# Design review: a nanobody against a bacterial nucleotidyltransferase domain

The target is a bacterial protein containing a polymerase beta nucleotidyltransferase domain.

Target sequence: MDFGLKEFDLSYIIKKVSEFNEIEKAVIFGSRAKGNYKAGSDIDIAIMGDKVNFDVMSKLHSLLEDRGPLPYLFDIIDYTHLNHDELKAHIDRVGKVIYEKTVSNEKE

Starting nanobody: QVQLVESGGGLVQAGGSLRLSCAASGRTLSSATVAWFRQAPGKEREFVAAVTSNGKTNYADSVKGRFTISRDNAKNTVFLQMNSLKPEDTAVYYCAAGVPSSNPNEEYRYQYWGQGTQVTVSS

Predicted structure:
């Protein structure tokens, strides 16, 4: 399961997501999770966590799209606070977990 | 968090103009995509226009050439200039803010929403 991404590219995404304590879990969904992507398809990522907010979303987006070495466009969704049942159902059906925070990442 | 307050709505005759404002507090909009949506009675909320942090704009086909979205980061405010108004433009207009997206016309992309301002266009 590679989402049409090089191993380095996927590892980079996971690393950047993991740098945010607020993010408990991250899921790739959309065409890259279904395997029907095209050249130039965006990377759709749903992130989860009660503390996820606009600041987290903005910083992550910038790290992945503006400041990173990757040639992709990213669409990031705050799954925990999403008010869209159909999209949640889609993410639940086709989404593939790429990151899940361990308890040891939480600061006391 | 971002709090959004719309203003500038009202009653206007067909062919007239209105300028809507969306003022933000709590955080700056400078890194956000900001959009206007509208909802007429008995209809689903629909996309009107969006402006990115870099000033790129998108419009629904039904308003192209009549409406102009703009942002003033110094005032932390986004505007919708509505010209050549038609009765079909009657709706509650909502301001929304979210992170950049390749699909700015989708409601679920926007985490923060205002309360709405009524625009009524009489014939």
């Amino acid at each position: 399961m590679d989402f049409g991404l090089k191993e380095f590219d996927l590892s980079y995404i996971i690393k950047k997501v993991s740098e945010f304590n607020e993010i408990e879990k991250a899921v790739i969904f959309g065409s890259r999770a279904k395997g029907n992507y095209k050249a130039g398809s965006d990377i759709d990522i749903a992130i989860m966590g009660d503390k996820v907010n606009f600041d987290v979303m903005s910083k992550l987006h910038s790290l992945l799209e503006d400041r990173g070495p990757l040639p992709y466009l990213f669409d990031i969704i705050d799954y925990t606070h999403l008010n869209h049942d159909e999209l949640k159902a889609h993410i639940d059906r086709v989404g593939k977990v790429i990151y899940e925070k361990t308890v040891s990442n939480e600061k006391e | 968090q971002v709090q959004l307050v719309e203003s500038g709505g009202g009653l206007v005759q067909a062919g007239g103009s209105l300028r809507l404002s969306c003022a933000a507090s709590g955080r700056t909009l400078s890194s956000a995509t900001v959009a206007w949506f509208r909802q007429a009675p008995g209809k689903e909320r629909e996309f009107v226009a969006a402006v990115t942090s870099n000033g790129k704009t998108n419009y629904a086909d039904s308003v192209k050439g009549r409406f102009t979205i703009s942002r003033d980061n110094a005032k932390n405010t986004v505007f919708l200039q509505m010209n050549s108004l038609k009765p079909e433009d009657t709706a509650v207009y909502y301001c929304a803010a979210g992170v950049p997206s390749s699909n700015p016309n989708e409601e679920y992309r926007y985490q923060y929403w205002g309360q709405g301002t009524q625009v009524t266009v009489s014939s």

The site on the target combines a helical face (F54, M57, S58, H61, E65, D66), a strand running from L73 to D78, and a patch around L82, H84 and L87. Target D42, D44 and D75 form an acidic cluster.

The starting nanobody engages mainly through CDR3: V99 and P100 lie against the helix, S101, S102 and R109 meet target D75, and Y108 rests on target I77, H84 and L87. Residues belong to the nanobody unless marked as the target's, and numbering is sequential along each chain. Every structure and outcome here is computed, and none is measured. Each mutant is compared with the template, the best design up to that point.

## 1. Y112R

Y112R is predicted to improve binding and becomes the template. This CDR3 position stays against target F54 but gives up its hydrogen bond to that residue's backbone. Framework V2 and CDR1 R27 now meet the same ring as A32 withdraws, and Y108 reaches target L82. The added packing may outweigh the lost hydrogen bonds, including that from S101 to target D75.

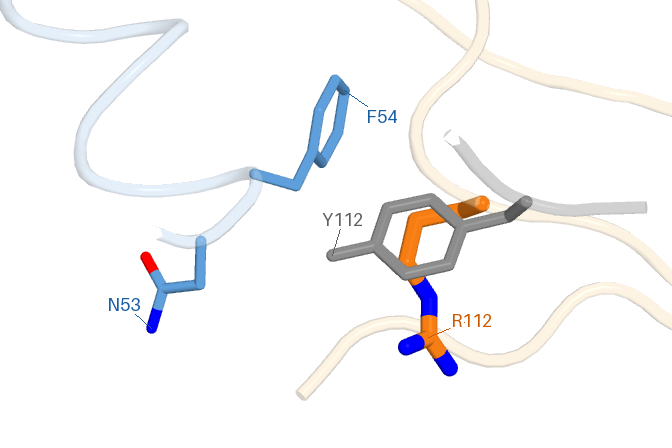
Y112R near target N53 and F54, with the old side chain gray, the new one orange and target residues blue. Each close-up shows one of several predicted models, with close polar atoms joined by dashes; only those that persist from model to model count as bonds in the text.

## 2. R27Y + S101A

The calculation disfavors R27Y + S101A. Tyrosine keeps the contact with target F54 but trades arginine's salt bridge to target D55 for a hydrogen bond to target S58. Residue 101 only grazes target D75 either way, so the lost charge pair is a plausible cause, though neither mutation is isolated.

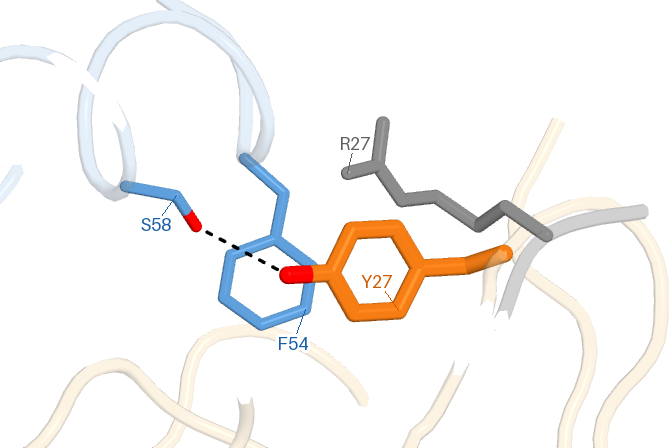
R27Y near target F54 and S58, with the old binder laid onto the new pose.

## 3. P100T

P100T is predicted to impair binding. Proline lies against target H61 and hydrogen-bonds to it through the backbone, whereas threonine bonds to target D75. The pose shifts: V99 pairs with the backbone of target I76 but leaves target S58, and R27 leaves target F54. The gains on the strand apparently fail to repay the losses on the helix.

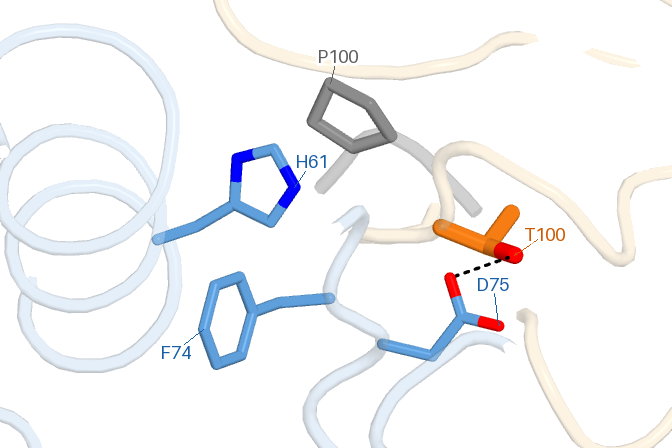
P100T with target H61, F74 and D75.

## 4. G98V

G98V is predicted to be severely damaging. This CDR3 glycine makes only glancing contact with target F54, yet the mutant cannot be placed reliably. The loop may need glycine's small size or backbone freedom here.

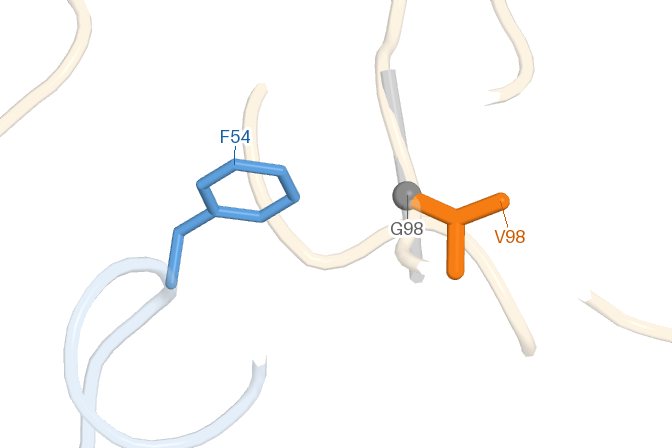
G98V beside target F54.

## 5. P100K + S102N

P100K + S102N is predicted to be deleterious. Lysine stays against target H61 and adds a salt bridge to target E65, but the backbone hydrogen bond to the histidine goes. Asparagine keeps serine's bond to target D42 and loses those to target D75. The new charge pair seems insufficient compensation, although the two effects cannot be separated.

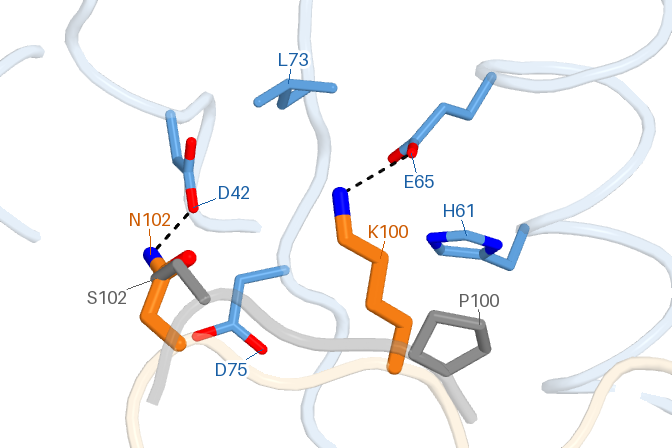
P100K + S102N among target D42, H61, E65, L73 and D75.

## 6. R27K + G98V

The calculation strongly disfavors R27K + G98V. No dependable pose shows whether lysine preserves arginine's contacts with target F54 and D55. G98V alone is already very damaging in the predictions, so this mutant says little about R27K.

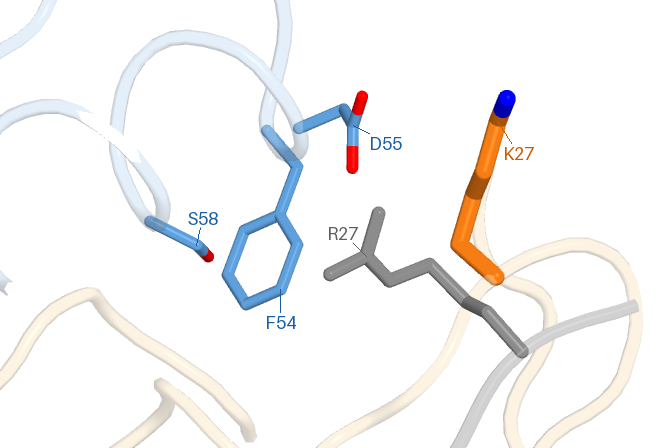
R27K near target F54, D55 and S58.

## 7. Y108K

Y108K is predicted to impair binding sharply. The tyrosine spans target I77, L82, H84 and L87, while the lysine mutant has no trustworthy placement. A flexible, positively charged side chain probably suits this largely nonpolar patch poorly.

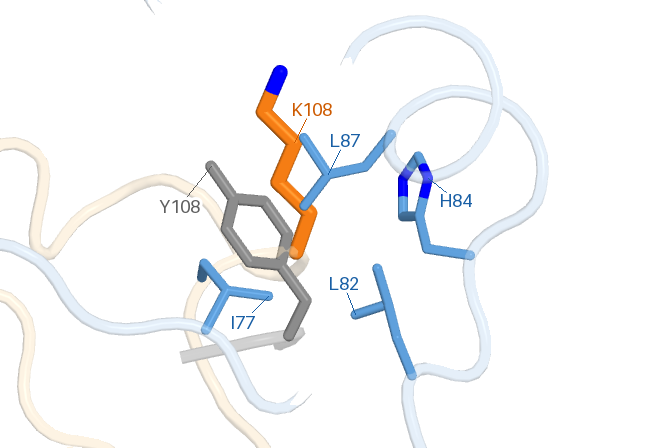
Y108K with target I77, L82, H84 and L87.

## 8. G98K

G98K is predicted to be highly deleterious. As with valine, replacing the glycine near target F54 leaves no credible complex. The same result from such different side chains suggests a constraint on space or loop shape.

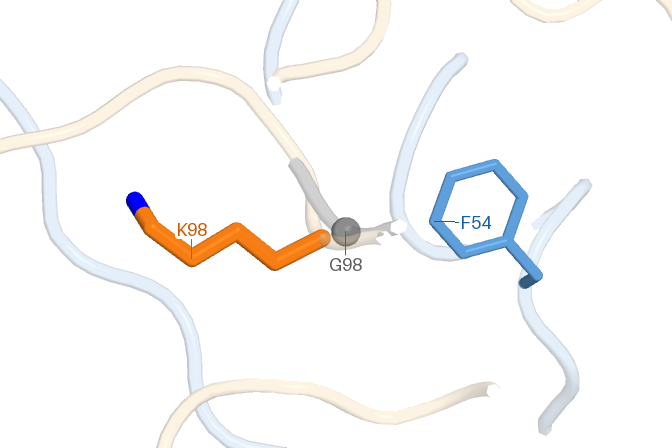
G98K beside target F54.

## 9. V99F

V99F is predicted to be beneficial and joins Y112R in the template. Phenylalanine retains valine's contacts with target F54, M57, S58 and H61, and adds packing and a backbone-to-backbone hydrogen bond with target I76. The larger ring plausibly fills the space between helix and strand better.

The pose also shifts, letting S31 in CDR1 and S53 in CDR2 hydrogen-bond to target D66. In exchange, P100 leaves target H61, R27 leaves target F54 and Y108 leaves target I77.

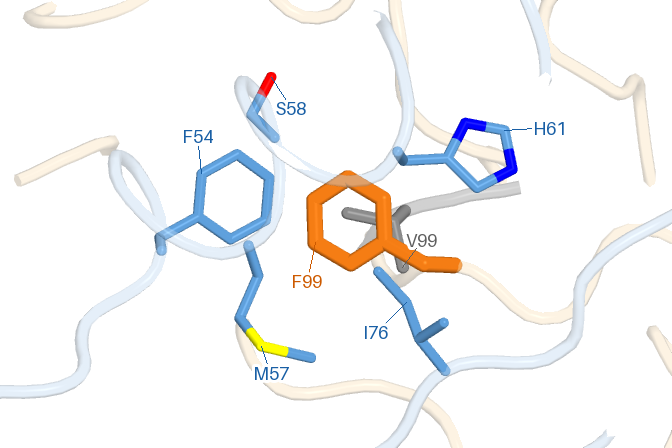
V99F among target F54, M57, S58, H61 and I76.

## 10. F99R + P100Y

F99R + P100Y is predicted to be very damaging. The phenylalanine bridging helix and strand becomes a charged residue, and a proline that only skims target D75 becomes bulky. Either could disrupt the loop, and no reliable pose is available to distinguish them.

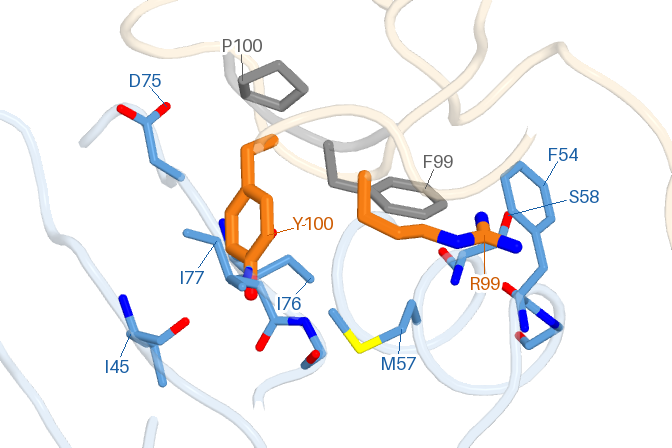
F99R + P100Y laid onto the earlier design's pose, with target residues including F54, M57, S58, D75 and I76.

## 11. A32F + R109L

A32F + R109L is heavily disfavored by the calculation, and its placement is uncertain. Leucine cannot reproduce the salt bridges from R109 to target D44 and D75. Phenylalanine may also crowd CDR1, where alanine just reaches target F54. Both mutations remain suspects.

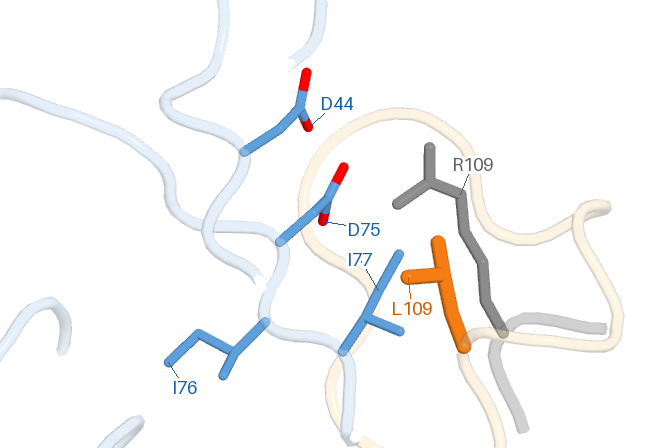
R109L with target D44, D75, I76 and I77.

## 12. P100K + S101D

P100K + S101D is predicted to impair binding greatly, with no convincing complex. In this template, S101 hydrogen-bonds to target H61 and E65 and pairs with the backbone of target F74. Aspartate would put negative charge near target E65 and D75, so repulsion is a reasonable explanation. Replacing the rigid proline may contribute too.

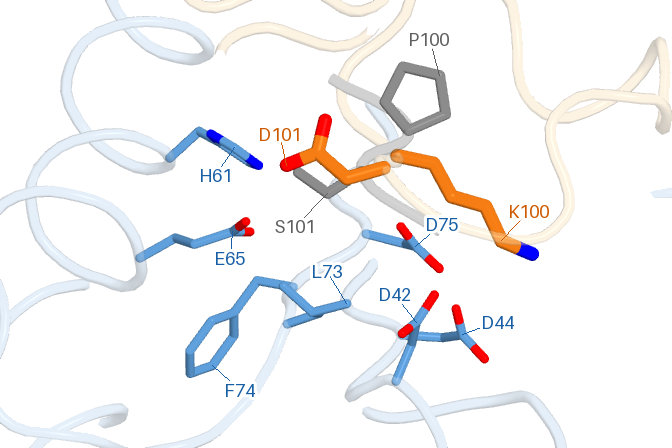
P100K + S101D among target D42, D44, H61, E65, L73, F74 and D75.

## 13. S31N + N103T

The calculation disfavors S31N + N103T. Residue 31 keeps its backbone bond to target H61 but switches its other hydrogen bond from target D66 to target S58, and S53 also releases that aspartate. In CDR3, threonine loses asparagine's bonds to target D42 and D75. Looser ties to the acidic residues at either position could explain the result.

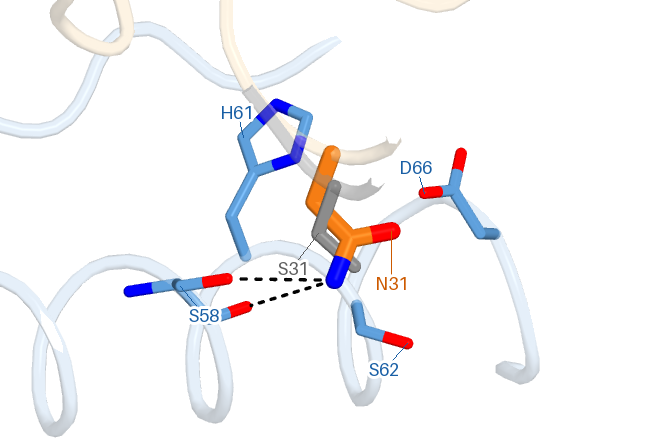
S31N near target S58, H61, S62 and D66.

## 14. S53V + Y108R

S53V + Y108R is predicted to be strongly deleterious. Valine lacks the hydroxyl that bonds to target D66, and S31 loses its bond there too. Arginine still lies against target H84 and L87, as tyrosine does. Together with Y108K, this hints that positive charge is unwelcome at 108, but S53V could account for the drop.

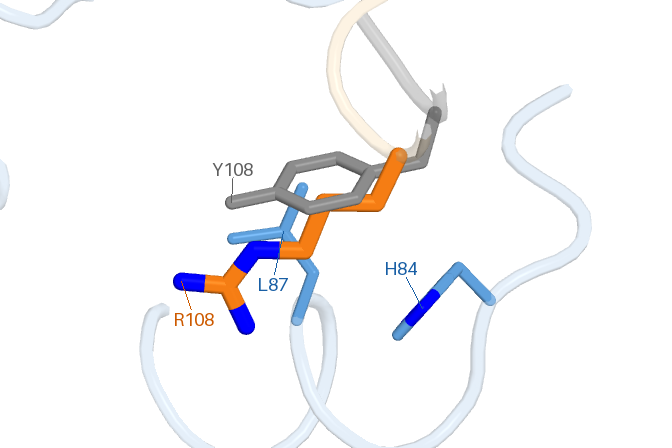
Y108R beside target H84 and L87.

## 15. P100T + Y108E

P100T + Y108E is predicted to be advantageous, and both mutations enter the template. Threonine turns a marginal contact with target D75 into a hydrogen bond, while glutamate keeps the packing against target H84 and L87. R27 returns to target F54, although F99 stops packing against target I76.

P100T is disfavored in mutant 3, where it sacrifices proline's contact with target H61. V99F has since removed that packing, so threonine may now cost less. The contacts show no clear gain from glutamate, and neither mutation can take sole credit.

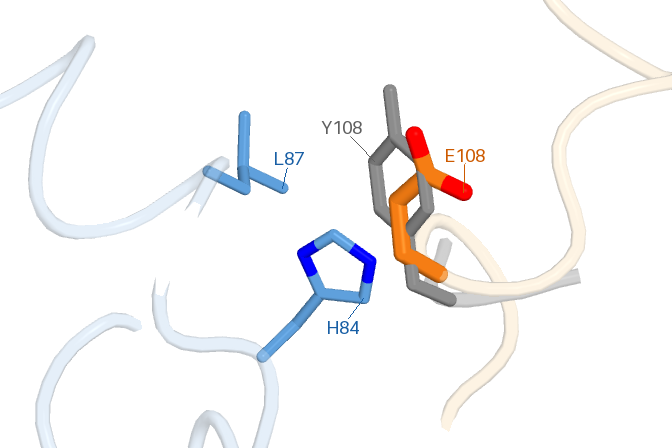
Y108E beside target H84 and L87.

## 16. F99N + N103R

F99N + N103R is predicted to impair binding severely. Asparagine keeps the backbone pairing with target I76 and hydrogen-bonds to target S58, but it loses target F54, as does R27. Arginine at 103 drops the hydrogen bond to target D75 and only brushes the acidic cluster. Both losses may matter, and nearby opposite charges do not guarantee a salt bridge.

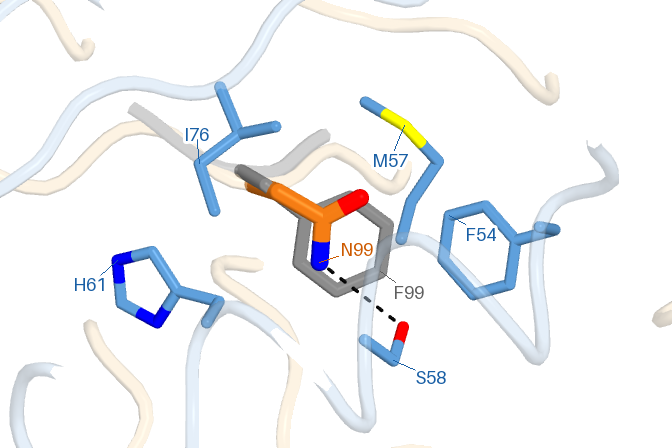
F99N among target F54, M57, S58, H61 and I76.

## 17. F99P

The calculation strongly disfavors F99P and finds no dependable pose. Proline lacks both the aromatic ring that covers the target helix and a backbone NH, so it probably disrupts the pairing with target I76 as well as the packing.

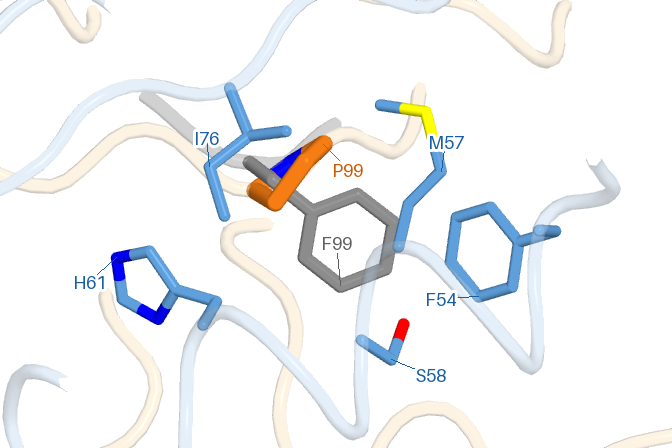
F99P among target F54, M57, S58, H61 and I76.

## The resulting design and what the target favors

The best design is mutant 15, carrying V99F + P100T + Y108E + Y112R. It is predicted to bind far better than the starting nanobody, with a confidently modelled interface.

Final sequence: QVQLVESGGGLVQAGGSLRLSCAASGRTLSSATVAWFRQAPGKEREFVAAVTSNGKTNYADSVKGRFTISRDNAKNTVFLQMNSLKPEDTAVYYCAAGFTSSNPNEEERYQRWGQGTQVTVSS

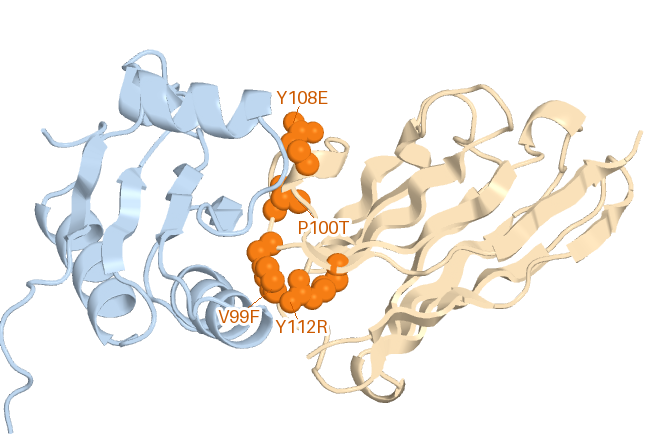
The final complex, with the target pale blue, the binder pale orange and side chains that differ from the start as orange spheres.

The predictions favor a CDR3 that covers the target helix while pairing with the adjacent strand. Phenylalanine at 99 does both, and V2, R27, A97 and R112 complete the packing around target F54, with R27 also forming a salt bridge to target D55.

Along the acidic surface, they favor small, neutral hydrogen-bonding residues: T100, S101, S102 and N103 around target D75, and S31 and S53 at target D66. R109 supplies the positive charge for target D44 and D75. Threonine at 100 is supported only alongside F99 and E108, and either tyrosine or glutamate can serve at 108.

The predictions argue against replacing G98, putting proline at 99 or putting lysine at 108. Less certainly, because the evidence comes from paired mutations, they also disfavor polar side chains at 99, negative charge at 101, arginine at 103 or 108, and loss of R109.